# Shaping a nanobody against a DUF4326 domain-containing protein

A glutamate on one of the target's helices reaches into the nanobody's framework and hydrogen-bonds to its backbone. Around it lie small alanines, prolines, tyrosines and scattered charges. The target is a DUF4326 domain-containing protein from Actinomycetes, possibly a single domain of it. All structures and binding outcomes here are computed, and none is measured.

Target sequence: MAGKRLQQSRRRGGHLPPGAKSVAGTSRWANPYRPPSGQRSPEANAAAVAAYRKYLAEHPELVEQAREELAGHDLACYCAPDLPCHVDVLLEILASDTKETA

Starting nanobody: QVQLVESGGGSVQAGGSLRLSCAASGSISDLDVLGWFRQAPGKEREGVAALDTETRRTYYANSVKGRFTVSLDNAKNTVYLQMNSLKPEDTALYYCAAFQVYGYYPGKPDSSWYWGQGTQVTVSA

In silico complex, binder last:
Amino acid sequence: MAGKRLQQSRRRGGHLPPGAKSVAGTSRWANPYRPPSGQRSPEANAAAVAAYRKYLAEHPELVEQAREELAGHDLACYCAPDLPCHVDVLLEILASDTKETA
Amino acid sequence: QVQLVESGGGSVQAGGSLRLSCAASGSISDLDVLGWFRQAPGKEREGVAALDTETRRTYYANSVKGRFTVSLDNAKNTVYLQMNSLKPEDTALYYCAAFQVYGYYPGKPDSSWYWGQGTQVTVSA
Repeated sequence: MAGKRLQQSRRRGGHLPPGAKSVAGTSRWANPYRPPSGQRSPEANAAAVAAYRKYLAEHPELVEQAREELAGHDLACYCAPDLPCHVDVLLEILASDTKETA
Repeated sequence: QVQLVESGGGSVQAGGSLRLSCAASGSISDLDVLGWFRQAPGKEREGVAALDTETRRTYYANSVKGRFTVSLDNAKNTVYLQMNSLKPEDTALYYCAAFQVYGYYPGKPDSSWYWGQGTQVTVSA
């Protein structure tokens, strides 16, 4: 079963649930094209996600590593749950690998 | 280059509805994100709604969620914003916007935002 998107806290003392993995900050799966601080919006976040998709298309080794390391885990980023985030791209990729097929 | 032209703005009483249109002059199929921003007098411009053209997912600012709907008509090269249950706080100049990623080069993507000139929405109490 594919993991879920979680929002992690920027506040001191915030923790992820057991088994969840952050894909933000210093993670190798962090979005290098995220908008500057203070530019959070549906449009800016969607633009950053679109750029992230093209970035991953050029880095198939990173996608393979994500399938190996992230599959089955809930994934966390800082974005508000109702905004698009690069974590959605990762979850889409991992969901295509969780199909039960012969 | 893409040119964006908004229409459909106007005055309406609180609780009313308006539908904004944004016609694109270039190929809308080459755009990655379509969306709406707004700016009220004395305030910073804020994002309202966005549509990812690849996944067709839509996203909304919390202040408009459940009341506004963004949609795309590819055949007409037009993006819409349906605004229901309007409040005086929705009064603003509304801008259509589009984002395109041209490619990836070492360091950062080559990308651009395109903006319309805006259409005024006024909601009276």

Residues are numbered sequentially along each chain, without an antibody numbering scheme. Each candidate mutates the baseline, the best nanobody so far.

## 1. What does Thr55Lys + Arg57Lys do?

The candidate matches the baseline in silico and is set aside. In CDR2, Thr55 only grazes target Arg53. Lys55 packs against it and forms a salt bridge with target Glu92, but this brings like charges together, which may cancel the benefit. Lys57 loses the arginine's faint contact with target Glu92.

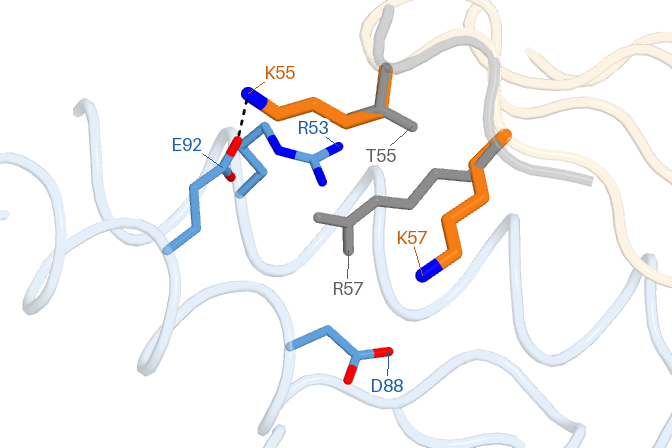
Thr55Lys + Arg57Lys near target Arg53, Asp88 and Glu92, with old side chains gray, new ones orange and target residues blue. Only one of the repeated predictions is pictured each time, with dashes for its possible hydrogen bonds; the discussion ignores those that don't recur across predictions.

## 2. How does Glu54Thr + Tyr102Arg + Pro109Phe fare?

It outperforms the baseline in silico, and all three mutations carry forward. In CDR3, Pro109 rests on target Tyr33, whereas Phe109 spreads over target Pro35, Pro36, Ala44 and Ala47, a nonpolar surface suited to an aromatic ring. Neither Thr54 nor Arg102 holds a steady contact.

Nearby, binder Val101 gains target Ala50, while binder Tyr104 trades target Tyr55 for Ala51 and a hydrogen bond to the Tyr33 backbone. The added packing may help, but no mutation is isolated.

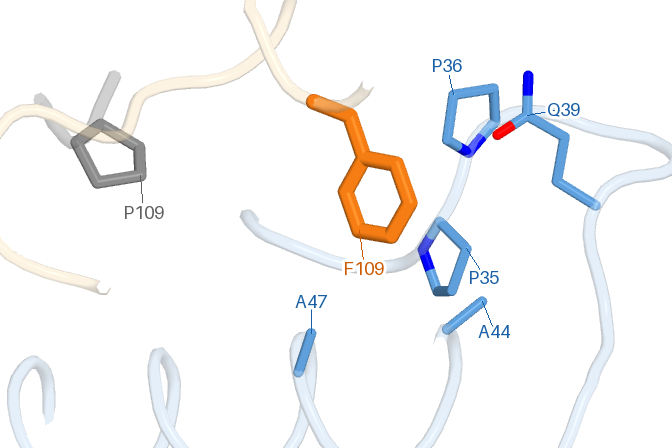
Pro109Phe near target Pro35, Pro36, Ala44 and Ala47, with the old binder laid onto the new pose.

## 3. What comes of Tyr104Gly + Pro106Ala?

In silico the result is about level, so the baseline stays. Both CDR3 positions let go of target Tyr33, and Gly104 also loses target Ala51, merely brushing Glu58. Other contacts may compensate: binder Asp32 meets target Ala50, Thr54 meets target Arg53, and Val101 makes a backbone hydrogen bond to target Lys54.

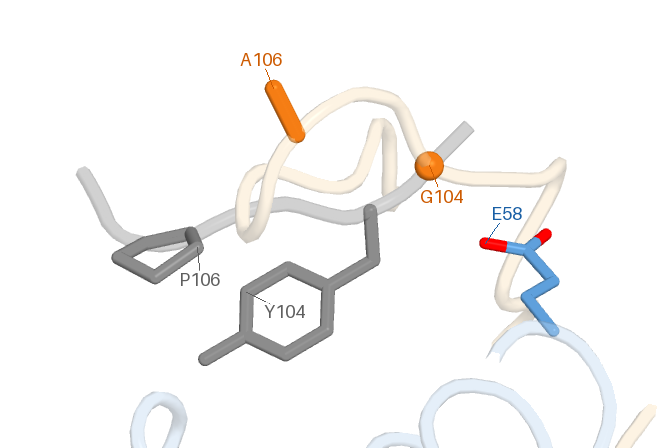
Tyr104Gly + Pro106Ala near target Glu58, with the old binder laid onto the new pose.

## 4. What happens with Gly35Trp + Asp110Leu?

This pair underperforms badly in silico and is dropped. No reliable binding pose emerges. In the baseline, CDR1's Gly35 lies just within reach of target Glu43, and CDR3's Asp110 skims target Gln39. A tryptophan could crowd the glutamate out of its place against the framework, though the leucine may contribute.

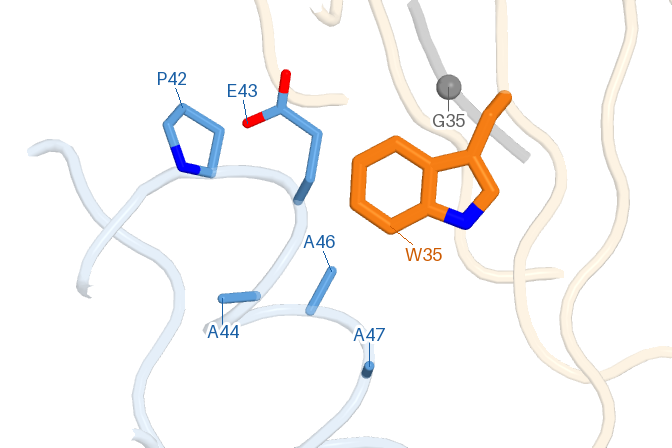
Gly35Trp near target Pro42, Glu43, Ala44, Ala46 and Ala47.

## 5. Does Tyr59Gln + Val101Leu change anything?

The candidate ties with the baseline in silico and is not kept. In CDR2, Gln59 covers target Pro42, Ala46 and Pro84 just as tyrosine does, suggesting that the ring is dispensable. Leu101 keeps the valine's contacts with target Ala51 and Lys54 but loses Ala50, and binder Trp113 leaves target Ala47, at no evident cost.

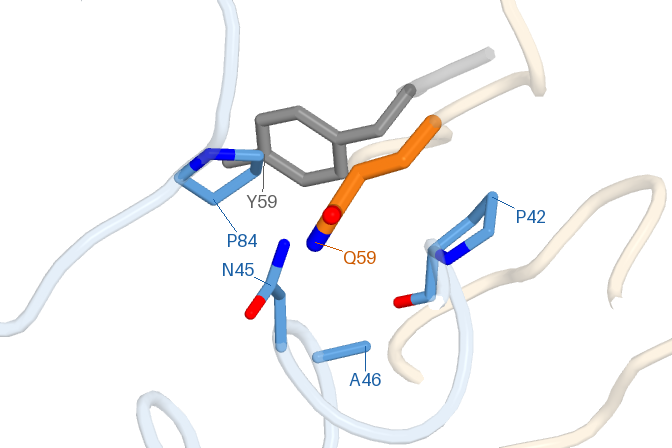
Tyr59Gln near target Pro42, Asn45, Ala46 and Pro84.

## 6. Where does Gly35Arg + Pro106Val lead?

It leads to a design that heavily underperforms in silico, cannot be placed with confidence and is discarded. Arginine might seem a natural partner for target Glu43, but where glycine sat there may be no room for it. Replacing Pro106, which lies against target Tyr33, is the less likely cause, since candidate 3 tolerates alanine there.

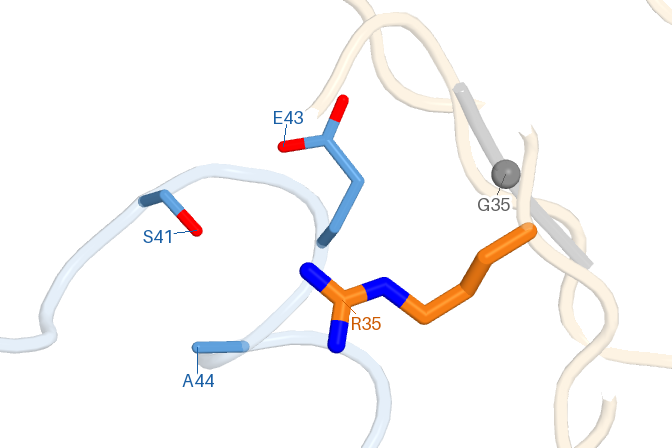
Gly35Arg near target Ser41, Glu43 and Ala44.

## 7. What is the effect of Asp32Met + Ala50Phe?

The baseline stays, as this candidate underperforms it by a wide margin in silico. Its pose is unresolved. Binder Ala50, in CDR2, fits against target Pro42 and Glu43, so a phenyl ring there plausibly clashes. Binder Asp32 only skirts target Ala50, and the methionine's role cannot be separated.

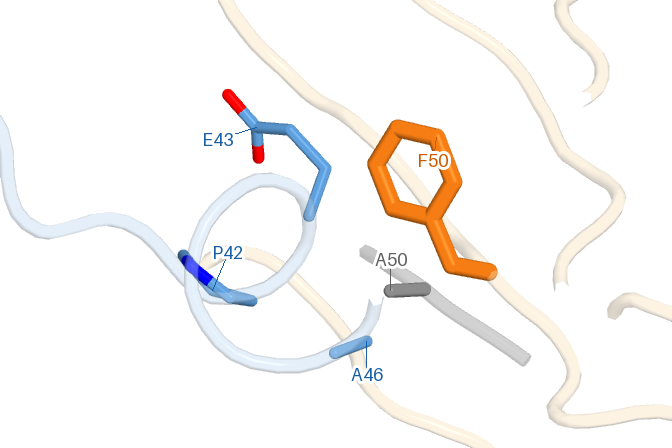
Ala50Phe near target Pro42, Glu43 and Ala46.

## 8. How does Thr55Tyr + Phe99Ile compare?

It underperforms in silico and is left behind, with no trustworthy pose to inspect. In the baseline, CDR3's Phe99 lies on target Ala47, and a shorter, branched isoleucine may cover that surface less well. Alternatively, tyrosine may fit poorly where Thr55 grazes target Arg53.

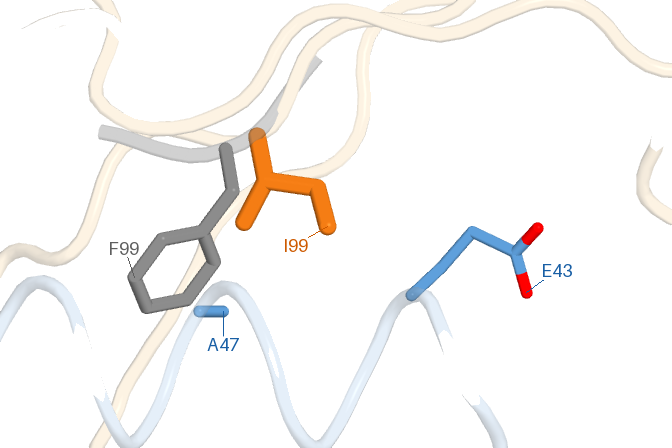
Phe99Ile near target Glu43 and Ala47.

## 9. What follows from Gly107Asp + Pro109Phe's reversal, Phe109Pro?

The two designs are roughly even in silico, and the baseline keeps its phenylalanine. Pro109 returns to target Tyr33, giving up the ring's proline and alanine patch. Position 107 has no lasting contact either way. Binder Tyr104 loses its hydrogen bond to target Tyr33, while Val101 gains a backbone one to target Lys54. The tie cautions against crediting candidate 2's gain to Phe109 alone.

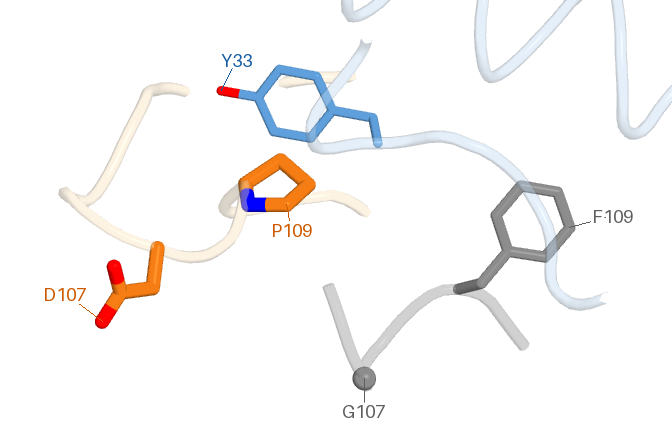
Phe109Pro + Gly107Asp near target Tyr33, with the old binder laid onto the new pose.

## 10. What does Ala50Asp + Asp52Gly + Phe109Met bring?

The trio sharply underperforms in silico and is rejected without a dependable pose. Binder Asp50 would put a larger, negative side chain where alanine meets target Pro42 and Glu43, inviting crowding and repulsion. Gly52 removes an acid near target Arg53, and Met109 replaces the ring on the nonpolar patch. Because position 109 tolerates proline, suspicion falls more on CDR2.

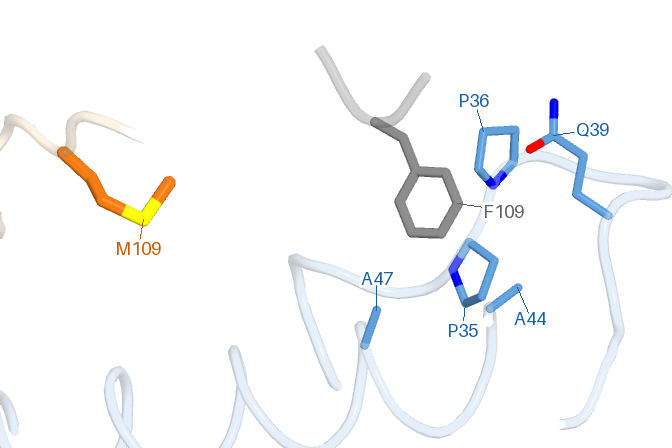
Phe109Met near target Pro35, Pro36, Ala44 and Ala47, with the variant laid onto the earlier design's pose.

## 11. How does Val33Met + Tyr105Phe turn out?

In silico it underperforms severely, so neither mutation is kept. The model finds no convincing complex. CDR1's Val33 sits against target Ala46 and Ala47, a flat helix face that may leave little space for methionine. Phe105 removes only a hydroxyl from a residue in slight contact with target Tyr33, seemingly the milder change.

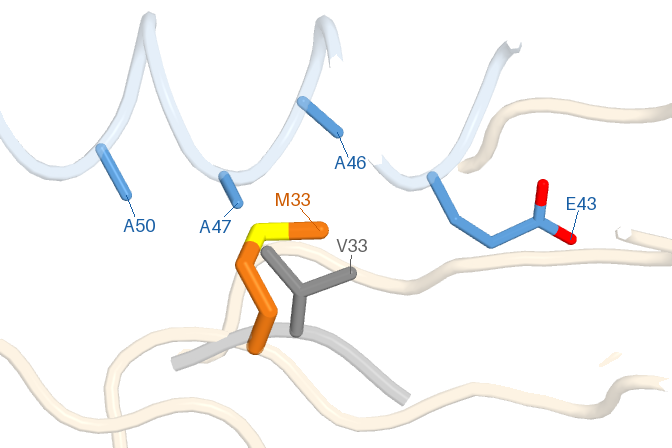
Val33Met near target Glu43, Ala46, Ala47 and Ala50.

## 12. What about Val33Ile + Gly35Lys + Pro106Trp?

This combination greatly underperforms the baseline in silico and is abandoned, its binding mode uncertain. It adds bulk against target Ala46 and Ala47, beside target Glu43 and at target Tyr33. Any of these could hurt, but lysine joins tryptophan and arginine in suggesting that binder position 35 lacks space, even for a complementary charge.

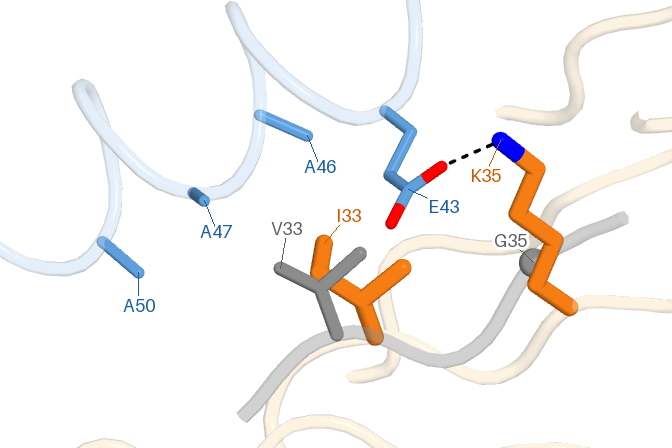
Val33Ile + Gly35Lys near target Glu43, Ala46, Ala47 and Ala50.

## 13. What results from Leu31Phe + Pro106Gly?

The candidate strongly outperforms in silico and becomes the baseline. CDR1 position 31 has no stable target contact before or after, and Gly106 gives up the proline's contact with target Tyr33.

The gains lie elsewhere: binder Phe99 reaches target Tyr33, Asp32 meets target Ala50, and Thr54 meets target Arg53. Some contacts go, including binder Val33's with target Ala47 and Tyr104's hydrogen bond to target Tyr33. Glycine may let CDR3 settle differently, or Phe31 may reshape CDR1, but the contacts alone do not explain so large a gain.

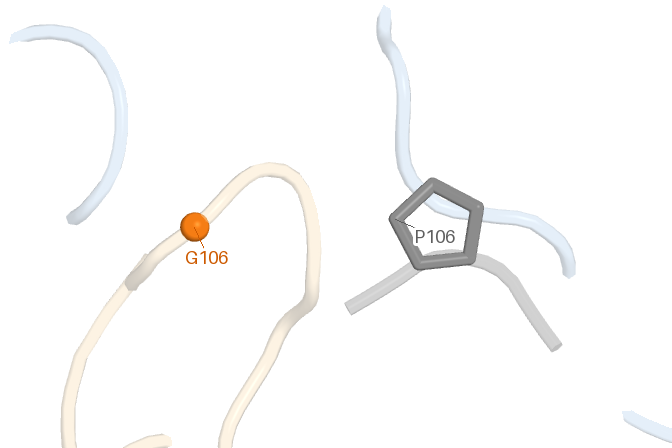
Pro106Gly, with the old binder laid onto the new pose and no target residue close enough to draw.

## 14. How does Val33Tyr + Val101Ile + Arg102Tyr perform?

It underperforms dramatically in silico, yields no credible pose and is not adopted. Tyrosine may be too large where Val33 meets target Ala46. Ile101 modestly enlarges the valine lying on target Ala50, Ala51 and Lys54, a position that earlier accepts leucine. Tyr102 restores the starting residue at the fringe of target Lys54. Position 33 is the likeliest cause, though it is not isolated.

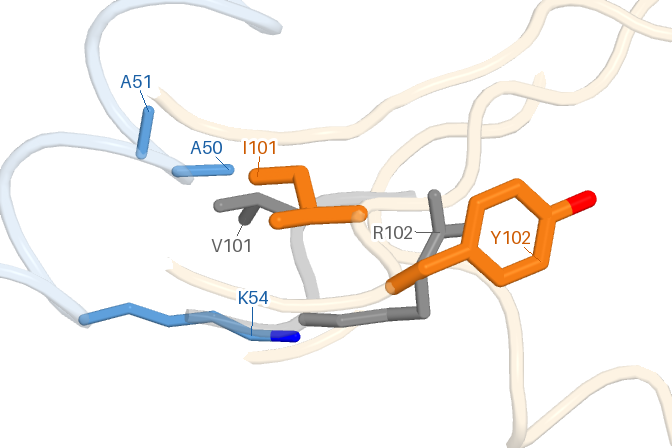
Val101Ile + Arg102Tyr near target Ala50, Ala51 and Lys54.

## 15. What does Thr54Ser + Arg102Ser change?

The design underperforms steeply in silico, and the baseline holds. Lacking threonine's methyl group, Ser54 keeps only a glancing contact with target Arg53. Ser102 loses the arginine's light touch on target Lys54.

Binder Asp32 gains a salt bridge with target Lys54, but Phe99 leaves target Tyr33, and Tyr104 leaves target Pro32 and Tyr55. That lost aromatic packing may matter more than the small changes at the mutated positions.

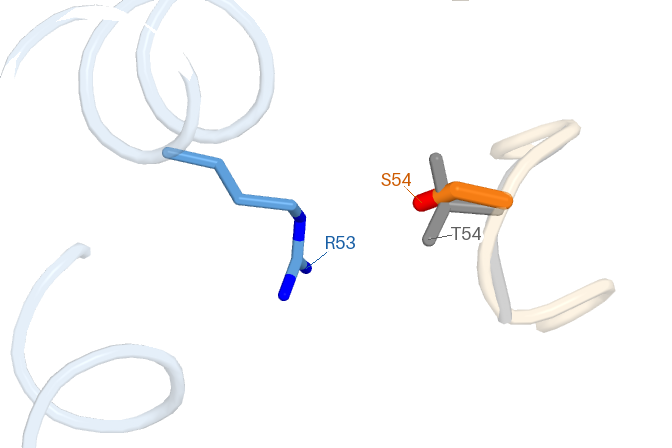
Thr54Ser near target Arg53.

## 16. What is the outcome of Tyr59Gly + Phe99Leu + Tyr104Asp?

By a large margin it underperforms in silico, and it is set aside. Gly59 loses the tyrosine's packing on target Pro84. Leu99 keeps target Ala47 but no longer covers Tyr33 or Ala50. Asp104 gives up the ring's contacts with target Pro32, Tyr55 and His59, and a backbone hydrogen bond to Glu58, whose charge it may now repel.

Binder Asp32's salt bridge with target Lys54 does not rescue the design. Removing three rings together probably costs too much packing, although candidate 3 tolerates glycine at 104 on an earlier baseline.

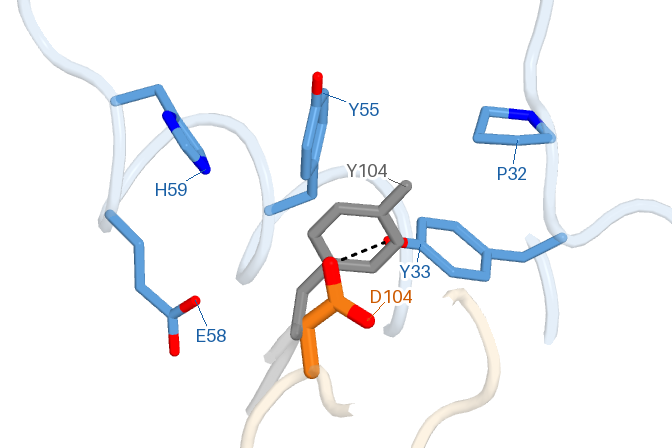
Tyr104Asp near target Pro32, Tyr33, Tyr55, Glu58 and His59.

## What does this target want from a binder?

The best design is candidate 13, carrying Leu31Phe + Glu54Thr + Tyr102Arg + Pro106Gly + Pro109Phe. It far outperforms the starting nanobody in silico, with a moderately confident predicted interface.

Final nanobody: QVQLVESGGGSVQAGGSLRLSCAASGSISDFDVLGWFRQAPGKEREGVAALDTTTRRTYYANSVKGRFTVSLDNAKNTVYLQMNSLKPEDTALYYCAAFQVRGYYGGKFDSSWYWGQGTQVTVSA

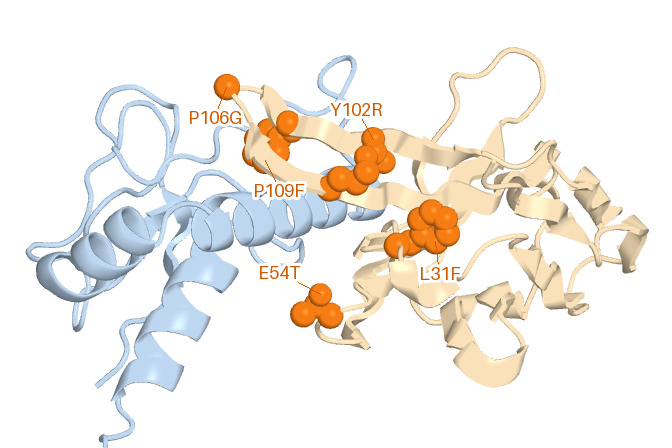
The final complex, with the target pale blue, the binder pale orange and side chains that differ from the start as orange spheres.

The predictions favor a close fit around target Glu43. Binder Val48 and Ala49 offer it backbone hydrogen bonds, while Phe37, Ala50 and Trp113 pack against it. Small binder residues appear to suit this region: Gly35, Ala50, and Val33 against target Ala46.

They also favor nonpolar coverage from CDR3. Binder Phe99 spans target Tyr33, Ala47 and Ala50; Val101 lies on target Ala50, Ala51 and Lys54; and Tyr104 reaches target Pro32, Tyr55 and His59. Phe109 ends up on target Pro32, Tyr33, Ala51 and Tyr55. Phe31 and Gly106 are favored as a pair, without direct contact.

Toward the edge, the favored design pairs binder Asp52 with target Arg53 and binder Lys65 with target Asp82. Thr54 packs on target Arg53, and tyrosine or glutamine at binder position 59 covers target Pro84.

The predictions argue against enlarging binder positions 33, 35 or 50, replacing Phe99 with an aliphatic residue, trimming Thr54 and Arg102 together, or relying on a new salt bridge to replace packing. Every candidate combines mutations, so these single-position preferences remain inferences.